The target was a PAS domain-containing protein from Microbacteriaceae, possibly one domain of a longer chain.

Target sequence: METTTVNSAELGRIFNALPESYVVVDPAGVIVAATDSFLAATGATRERVLGIDITVAFPDNPDDPDANGTTVLRNAINGVVSSGEDAEIPPQRYDMEQPDGSFDTRYWKPTFLPVFAADGSVEFVLHGAVDVTAQVVADQE

The binder was a nanobody, with the starting sequence: QVQLQESGGGLVQPGGSLRLSCAASGSTFSRYSFGWYRQPPGKQREWVATIDFKGQTNYADSVKGRFAISRDNAKNTVYLQMNDLKPEDTAVYYCNAYSRGTFSWGQGTQVTVSS

Numbering runs sequentially along each chain and follows no antibody scheme. The target site combined a nonpolar patch around Ile52, Val56 and Pro59 with charged residues, including Arg48, Asp53, Asp60 and Glu97. All structures and binding effects were computed rather than measured. Each variant was compared with the template, the best design up to that point. Substituted residues always belong to the binder, and their contact partners to the target.

## Variant 1: position 58

Asparagine 58 in CDR2 was changed to valine. The asparagine had hydrogen-bonded to target Asp53 and the Ala28 backbone while resting against Arg74. Predicted binding was much weaker, and no reliable complex emerged. Valine has no polar side-chain group, so the loss of those bonds was the likely cause.

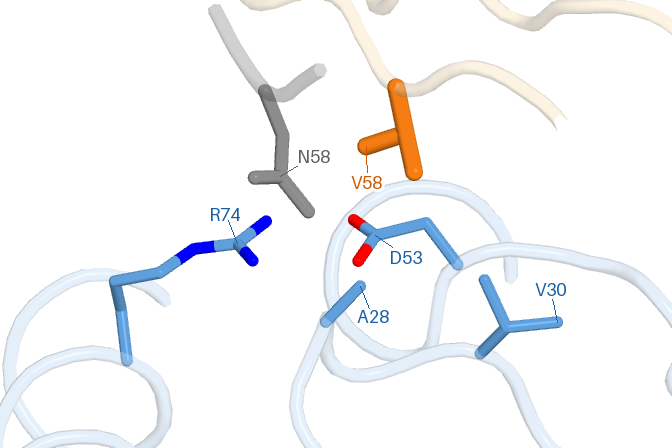
Asparagine 58 to valine near target Ala28, Val30, Asp53 and Arg74, with the old side chain gray, the new orange and the target blue. These views use one predicted model apiece and draw its polar contacts as dashes; a bond that most other predictions lack is treated as absent in the text.

## Variant 2: positions 53, 100 and 103

Phenylalanine 53 to tyrosine in CDR2 accompanied arginine 100 to serine and phenylalanine 103 to leucine in CDR3. The original residues had touched the target's Pro59–Pro62 loop, Glu97 and Arg48, respectively. The combination was predicted to be highly damaging. The binder could not be placed with confidence, and no single substitution could be blamed.

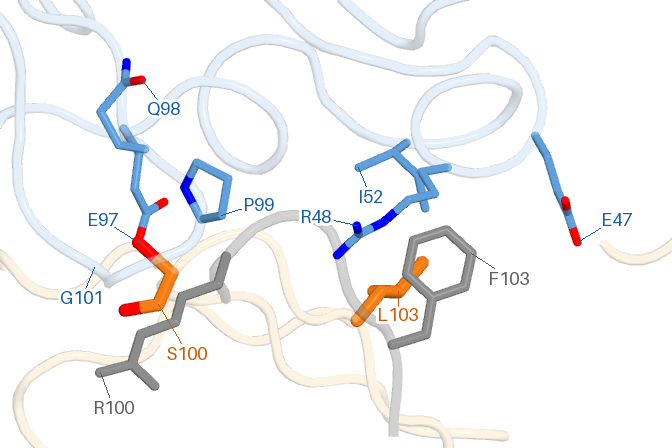
Arginine 100 to serine and phenylalanine 103 to leucine, near target Arg48 and Glu97.

## Variant 3: position 33

Serine 33 in CDR1, which lay against target Val56, was changed to alanine. This was computed to be unfavorable, and the starting design remained the template. The binding mode became uncertain, for reasons the serine's contacts did not explain.

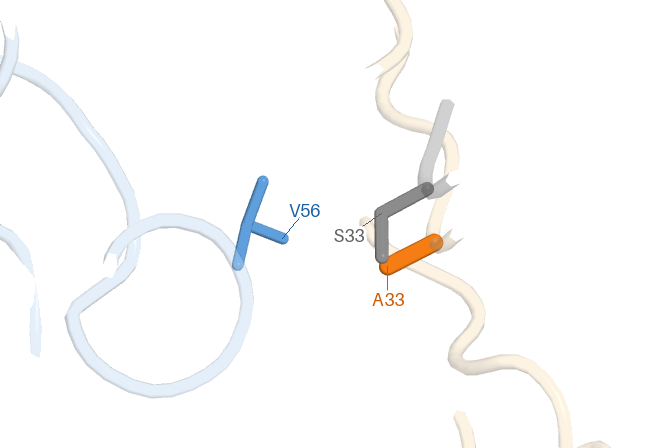
Serine 33 to alanine beside target Val56.

## Variant 4: position 53

Phenylalanine 53 to leucine replaced the ring that had leaned on target Pro59, Asp60 and Pro62. The substitution was predicted to improve binding and entered the template. Leucine kept both proline contacts and left Asp60, while binder Arg100 gained contact with Gln98. A smaller aliphatic group apparently fitted the prolines better.

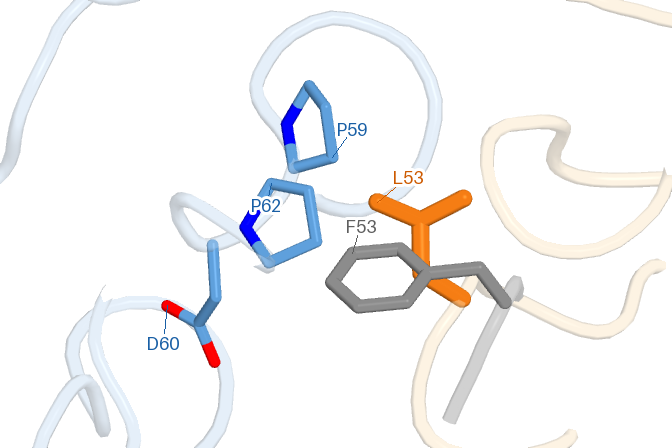
Phenylalanine 53 to leucine beside target Pro59, Asp60 and Pro62.

## Variant 5: position 100

Arginine 100 was changed to glutamine. Its long side chain had hydrogen-bonded to the target backbone at Thr42, Gly43 and Glu97, and lain along Glu97–Pro99. Predicted binding was far weaker, with no dependable bound structure. The shorter glutamine presumably could not span the same partners in this loop.

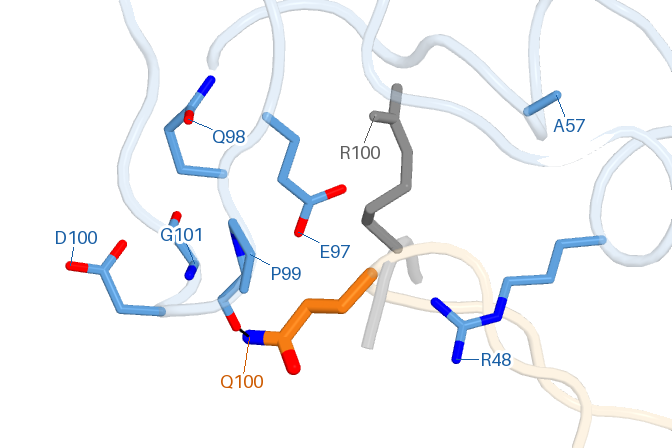
Arginine 100 to glutamine near target Arg48, Glu97, Gln98 and Pro99.

## Variant 6: positions 33, 100 and 101

Serine 33 to alanine and arginine 100 to glutamine were joined by glycine 101 to threonine. The serine had touched Val56 and the arginine had bridged Thr42, Gly43 and Glu97, whereas the CDR3 glycine only grazed Arg48 and Pro99. The set was predicted to boost binding greatly, and all three were carried forward.

Ala33 touched Val56 and Pro59. Gln100 settled against Phe58, Pro59, Met96 and Glu97, hydrogen-bonding to the backbone of Pro59, Asp95 and Glu97. Thr101 bonded to Glu97 through both backbone and hydroxyl, and binder Ser99 engaged it too. Since two of these substitutions had been unfavorable alone, the residues probably acted together. Replacing the flexible glycine may have positioned the glutamine, although that change was not isolated.

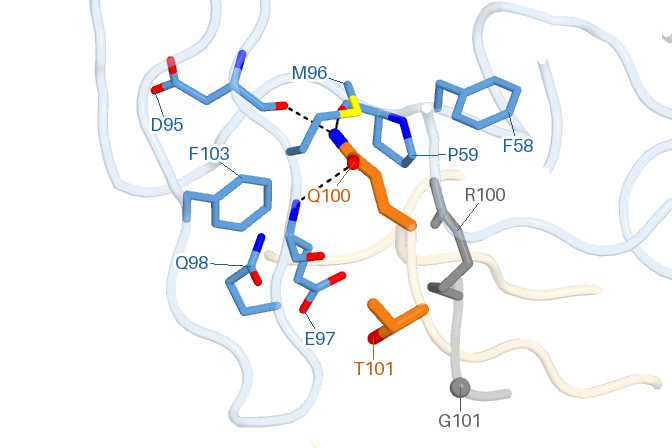
Arginine 100 to glutamine and glycine 101 to threonine, near target Phe58, Pro59 and Asp95–Gln98.

## Variant 7: positions 98, 99 and 101

CDR3 received tyrosine 98 to tryptophan, serine 99 to tryptophan and threonine 101 to tyrosine. Tyr98 had contacted target Arg48, Ile52 and Val56, and the other two had hydrogen-bonded to Glu97. The changes were predicted to impair binding severely. No convincing complex formed in the model, perhaps because the bulky rings crowded a closely fitted loop.

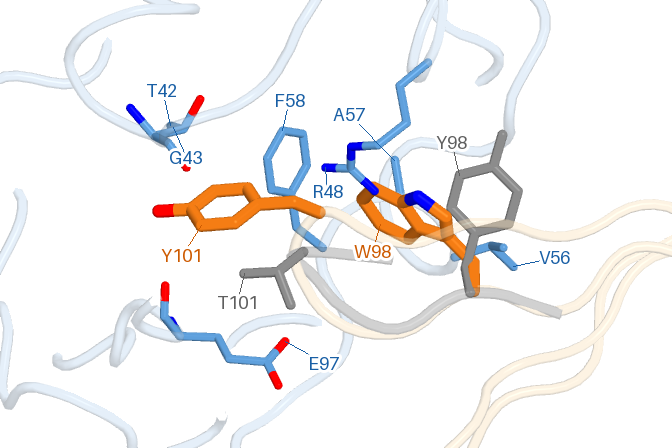
Tyrosine 98 to tryptophan and threonine 101 to tyrosine, overlaid on the template's pose near target Arg48, Val56 and Glu97.

## Variant 8: position 100

Glutamine 100, seated against target Phe58, Pro59, Met96 and Glu97, was returned to arginine. This was computed to be strongly unfavorable. Arginine reached back toward Thr42 and Gly43, abandoning Phe58 and Met96, and binder Ser99 lost its bond to Glu97. The preference seen in variant 5 had thus reversed: alongside binder Ala33 and Thr101, glutamine seemed to fit a niche that arginine did not.

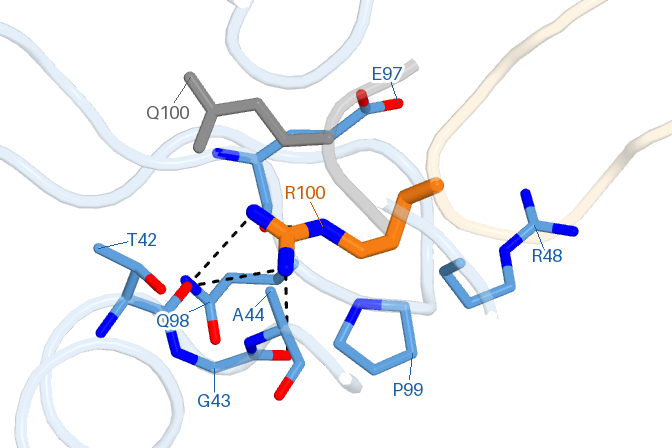
Glutamine 100 to arginine near target Thr42, Gly43, Arg48 and Glu97.

## Variant 9: positions 53, 98 and 100

Leucine 53 to phenylalanine, tyrosine 98 to asparagine and glutamine 100 to arginine were combined. Leucine had touched target Pro59 and Pro62, tyrosine Arg48, Ile52 and Val56, and glutamine the niche by Phe58. Predicted binding was much weaker. Phe53 contacted Asp60 and Pro62, Asn98 bonded to Arg48, and Arg100 turned toward Gly43. Losing the glutamine could have sufficed, given variant 8, so the asparagine's own effect was unresolved.

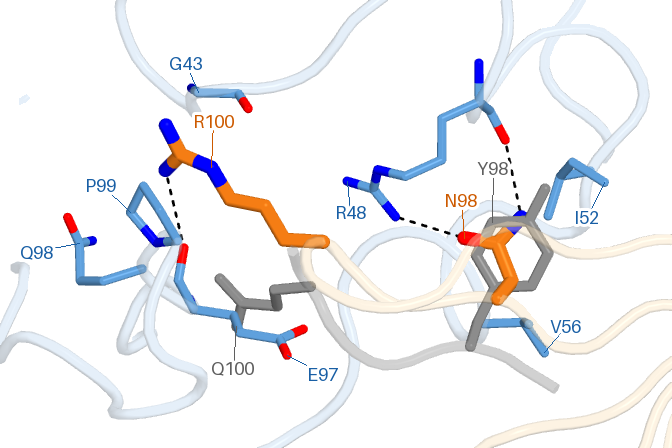
Glutamine 100 to arginine and tyrosine 98 to asparagine, near target Gly43, Arg48, Val56 and Glu97.

## Variant 10: position 53

Leucine 53, lying across target Pro59 and Pro62, was changed to arginine. The substitution was predicted to diminish binding sharply. Arginine bonded to the Asp60 backbone and kept Pro62 but left Pro59, while binder Tyr98 lost its hold on Arg48. No salt bridge appeared, and the new hydrogen bond seemed a poor exchange for leucine's nonpolar fit.

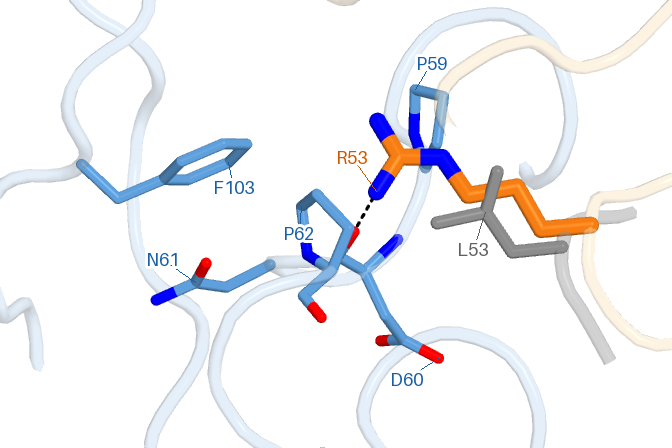
Leucine 53 to arginine beside the target's Pro59–Pro62 loop.

## Variant 11: positions 31, 58 and 99

Arginine 31 to valine, asparagine 58 to threonine and serine 99 to tyrosine altered all three CDRs. Arg31 had formed a salt bridge with target Asp63, Asn58 had bonded to Ala28 and Asp53, and Ser99 to Arg48 and Glu97. The result was computed to be very unfavorable, without a trustworthy pose. Disrupting several polar anchors was a plausible cause, though their shares could not be separated.

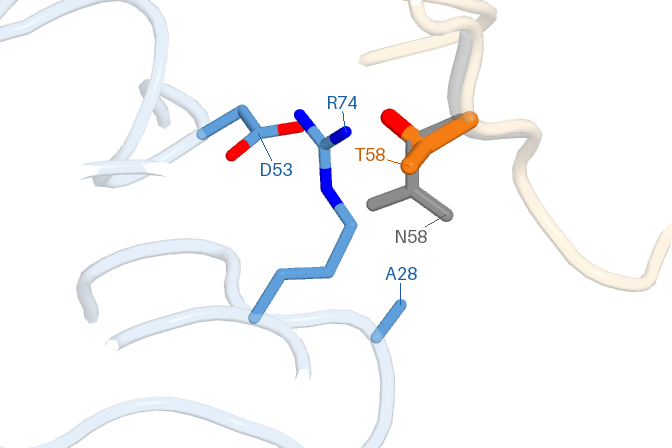
Asparagine 58 to threonine, overlaid on the template's pose near target Ala28, Asp53 and Arg74.

## Variant 12: positions 52, 53 and 101

Aspartate 52 to asparagine came with leucine 53 to threonine and threonine 101 to alanine. Asp52 in CDR2 had scarcely reached target Thr70, whereas Leu53 had covered the prolines and Thr101 had bonded to Glu97. Predicted binding was weaker. Asn52 gained a hydrogen bond to Thr55 and contact with Val56, but Thr53 only brushed the proline loop and Ala101 lacked the hydroxyl bond to Glu97. Those losses probably outweighed the gain.

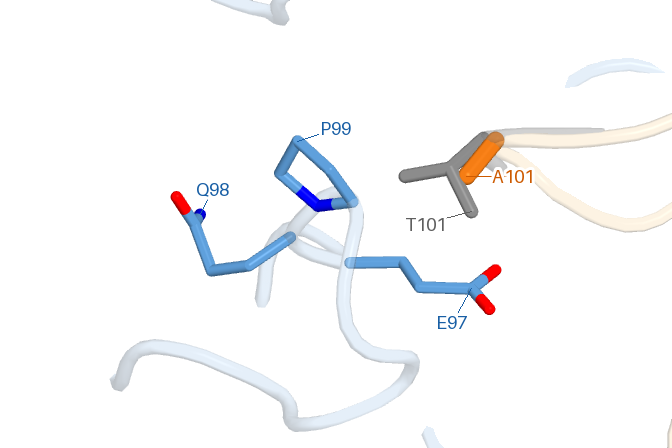
Threonine 101 to alanine beside target Glu97, Gln98 and Pro99.

## Variant 13: position 101

Threonine 101, hydrogen-bonded to target Glu97, was changed to serine. The substitution was predicted to be tolerated, with no clear gain, so threonine stayed. Serine reproduced its contacts, although binder Ser99 lost its bond to Glu97. The threonine methyl group therefore appeared dispensable.

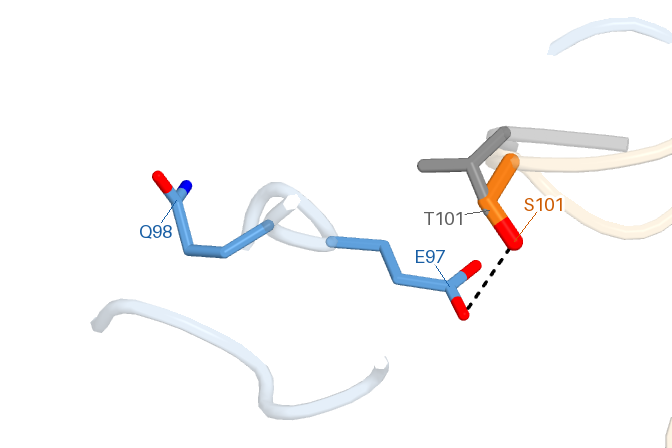
Threonine 101 to serine beside target Glu97 and Gln98.

## Variant 14: position 33

Alanine 33 to glycine removed the methyl group touching target Val56 and Pro59. Predicted binding was essentially unchanged, and the template kept alanine. Glycine made no lasting contact, and binder Tyr37 and Trp47 lost framework contacts. New interactions from binder Arg31, Tyr98 and Thr102 may have compensated.

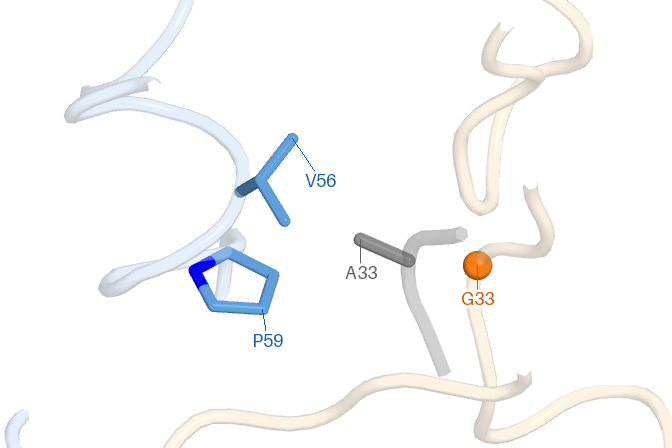
Alanine 33 to glycine beside target Val56 and Pro59.

## Variant 15: position 98

Tyrosine 98 was changed to asparagine. The tyrosine had rested on target Arg48, Ile52 and Val56 and bonded to the Arg48 backbone. The substitution was predicted to be advantageous and was retained. Asparagine kept the Val56 contact and bonded to the Arg48 side chain. Binder Arg31 also gained a bond to the backbone of target Gly101, and binder Phe103 reached Glu47. A compact amide probably suited the charged end of Arg48, a benefit apparently masked in variant 9.

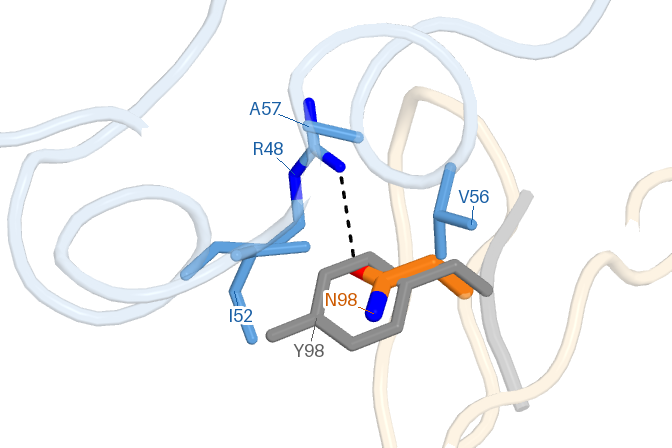
Tyrosine 98 to asparagine near target Arg48, Ile52, Val56 and Ala57.

## The resulting design

The best design carried Ala33, Leu53, Asn98, Gln100 and Thr101. Its interface was modelled with confidence, and predicted binding was far stronger than at the start.

Final sequence: QVQLQESGGGLVQPGGSLRLSCAASGSTFSRYAFGWYRQPPGKQREWVATIDLKGQTNYADSVKGRFAISRDNAKNTVYLQMNDLKPEDTAVYYCNANSQTTFSWGQGTQVTVSS

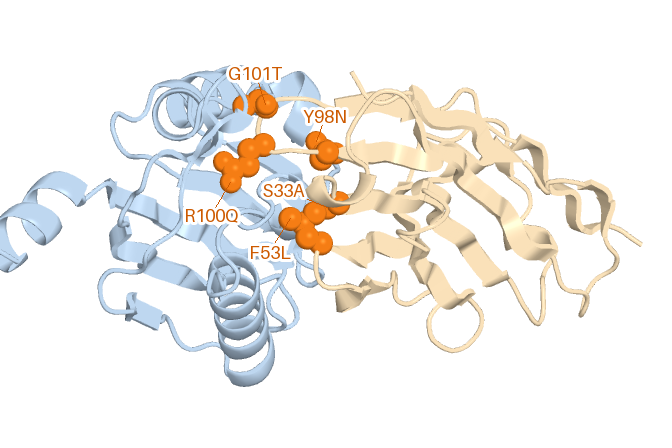
The final complex, with the target pale blue, the binder pale orange and the side chains that differ from the start as orange spheres.

The predictions favored a compact, polar CDR3 spanning target Arg48 and Glu97. On the binder, this meant asparagine at 98, a retained serine at 99, glutamine at 100 and a small hydroxyl residue at 101. Glutamine was preferred only once positions 33 and 101 had also changed. Elsewhere they favored leucine at 53 against the target prolines and asparagine at 58 facing Asp53, and accepted alanine or glycine at 33. They argued against valine at 58, arginine or phenylalanine at 53, arginine at 100 in the remodelled loop, and several large aromatic residues introduced together into CDR3.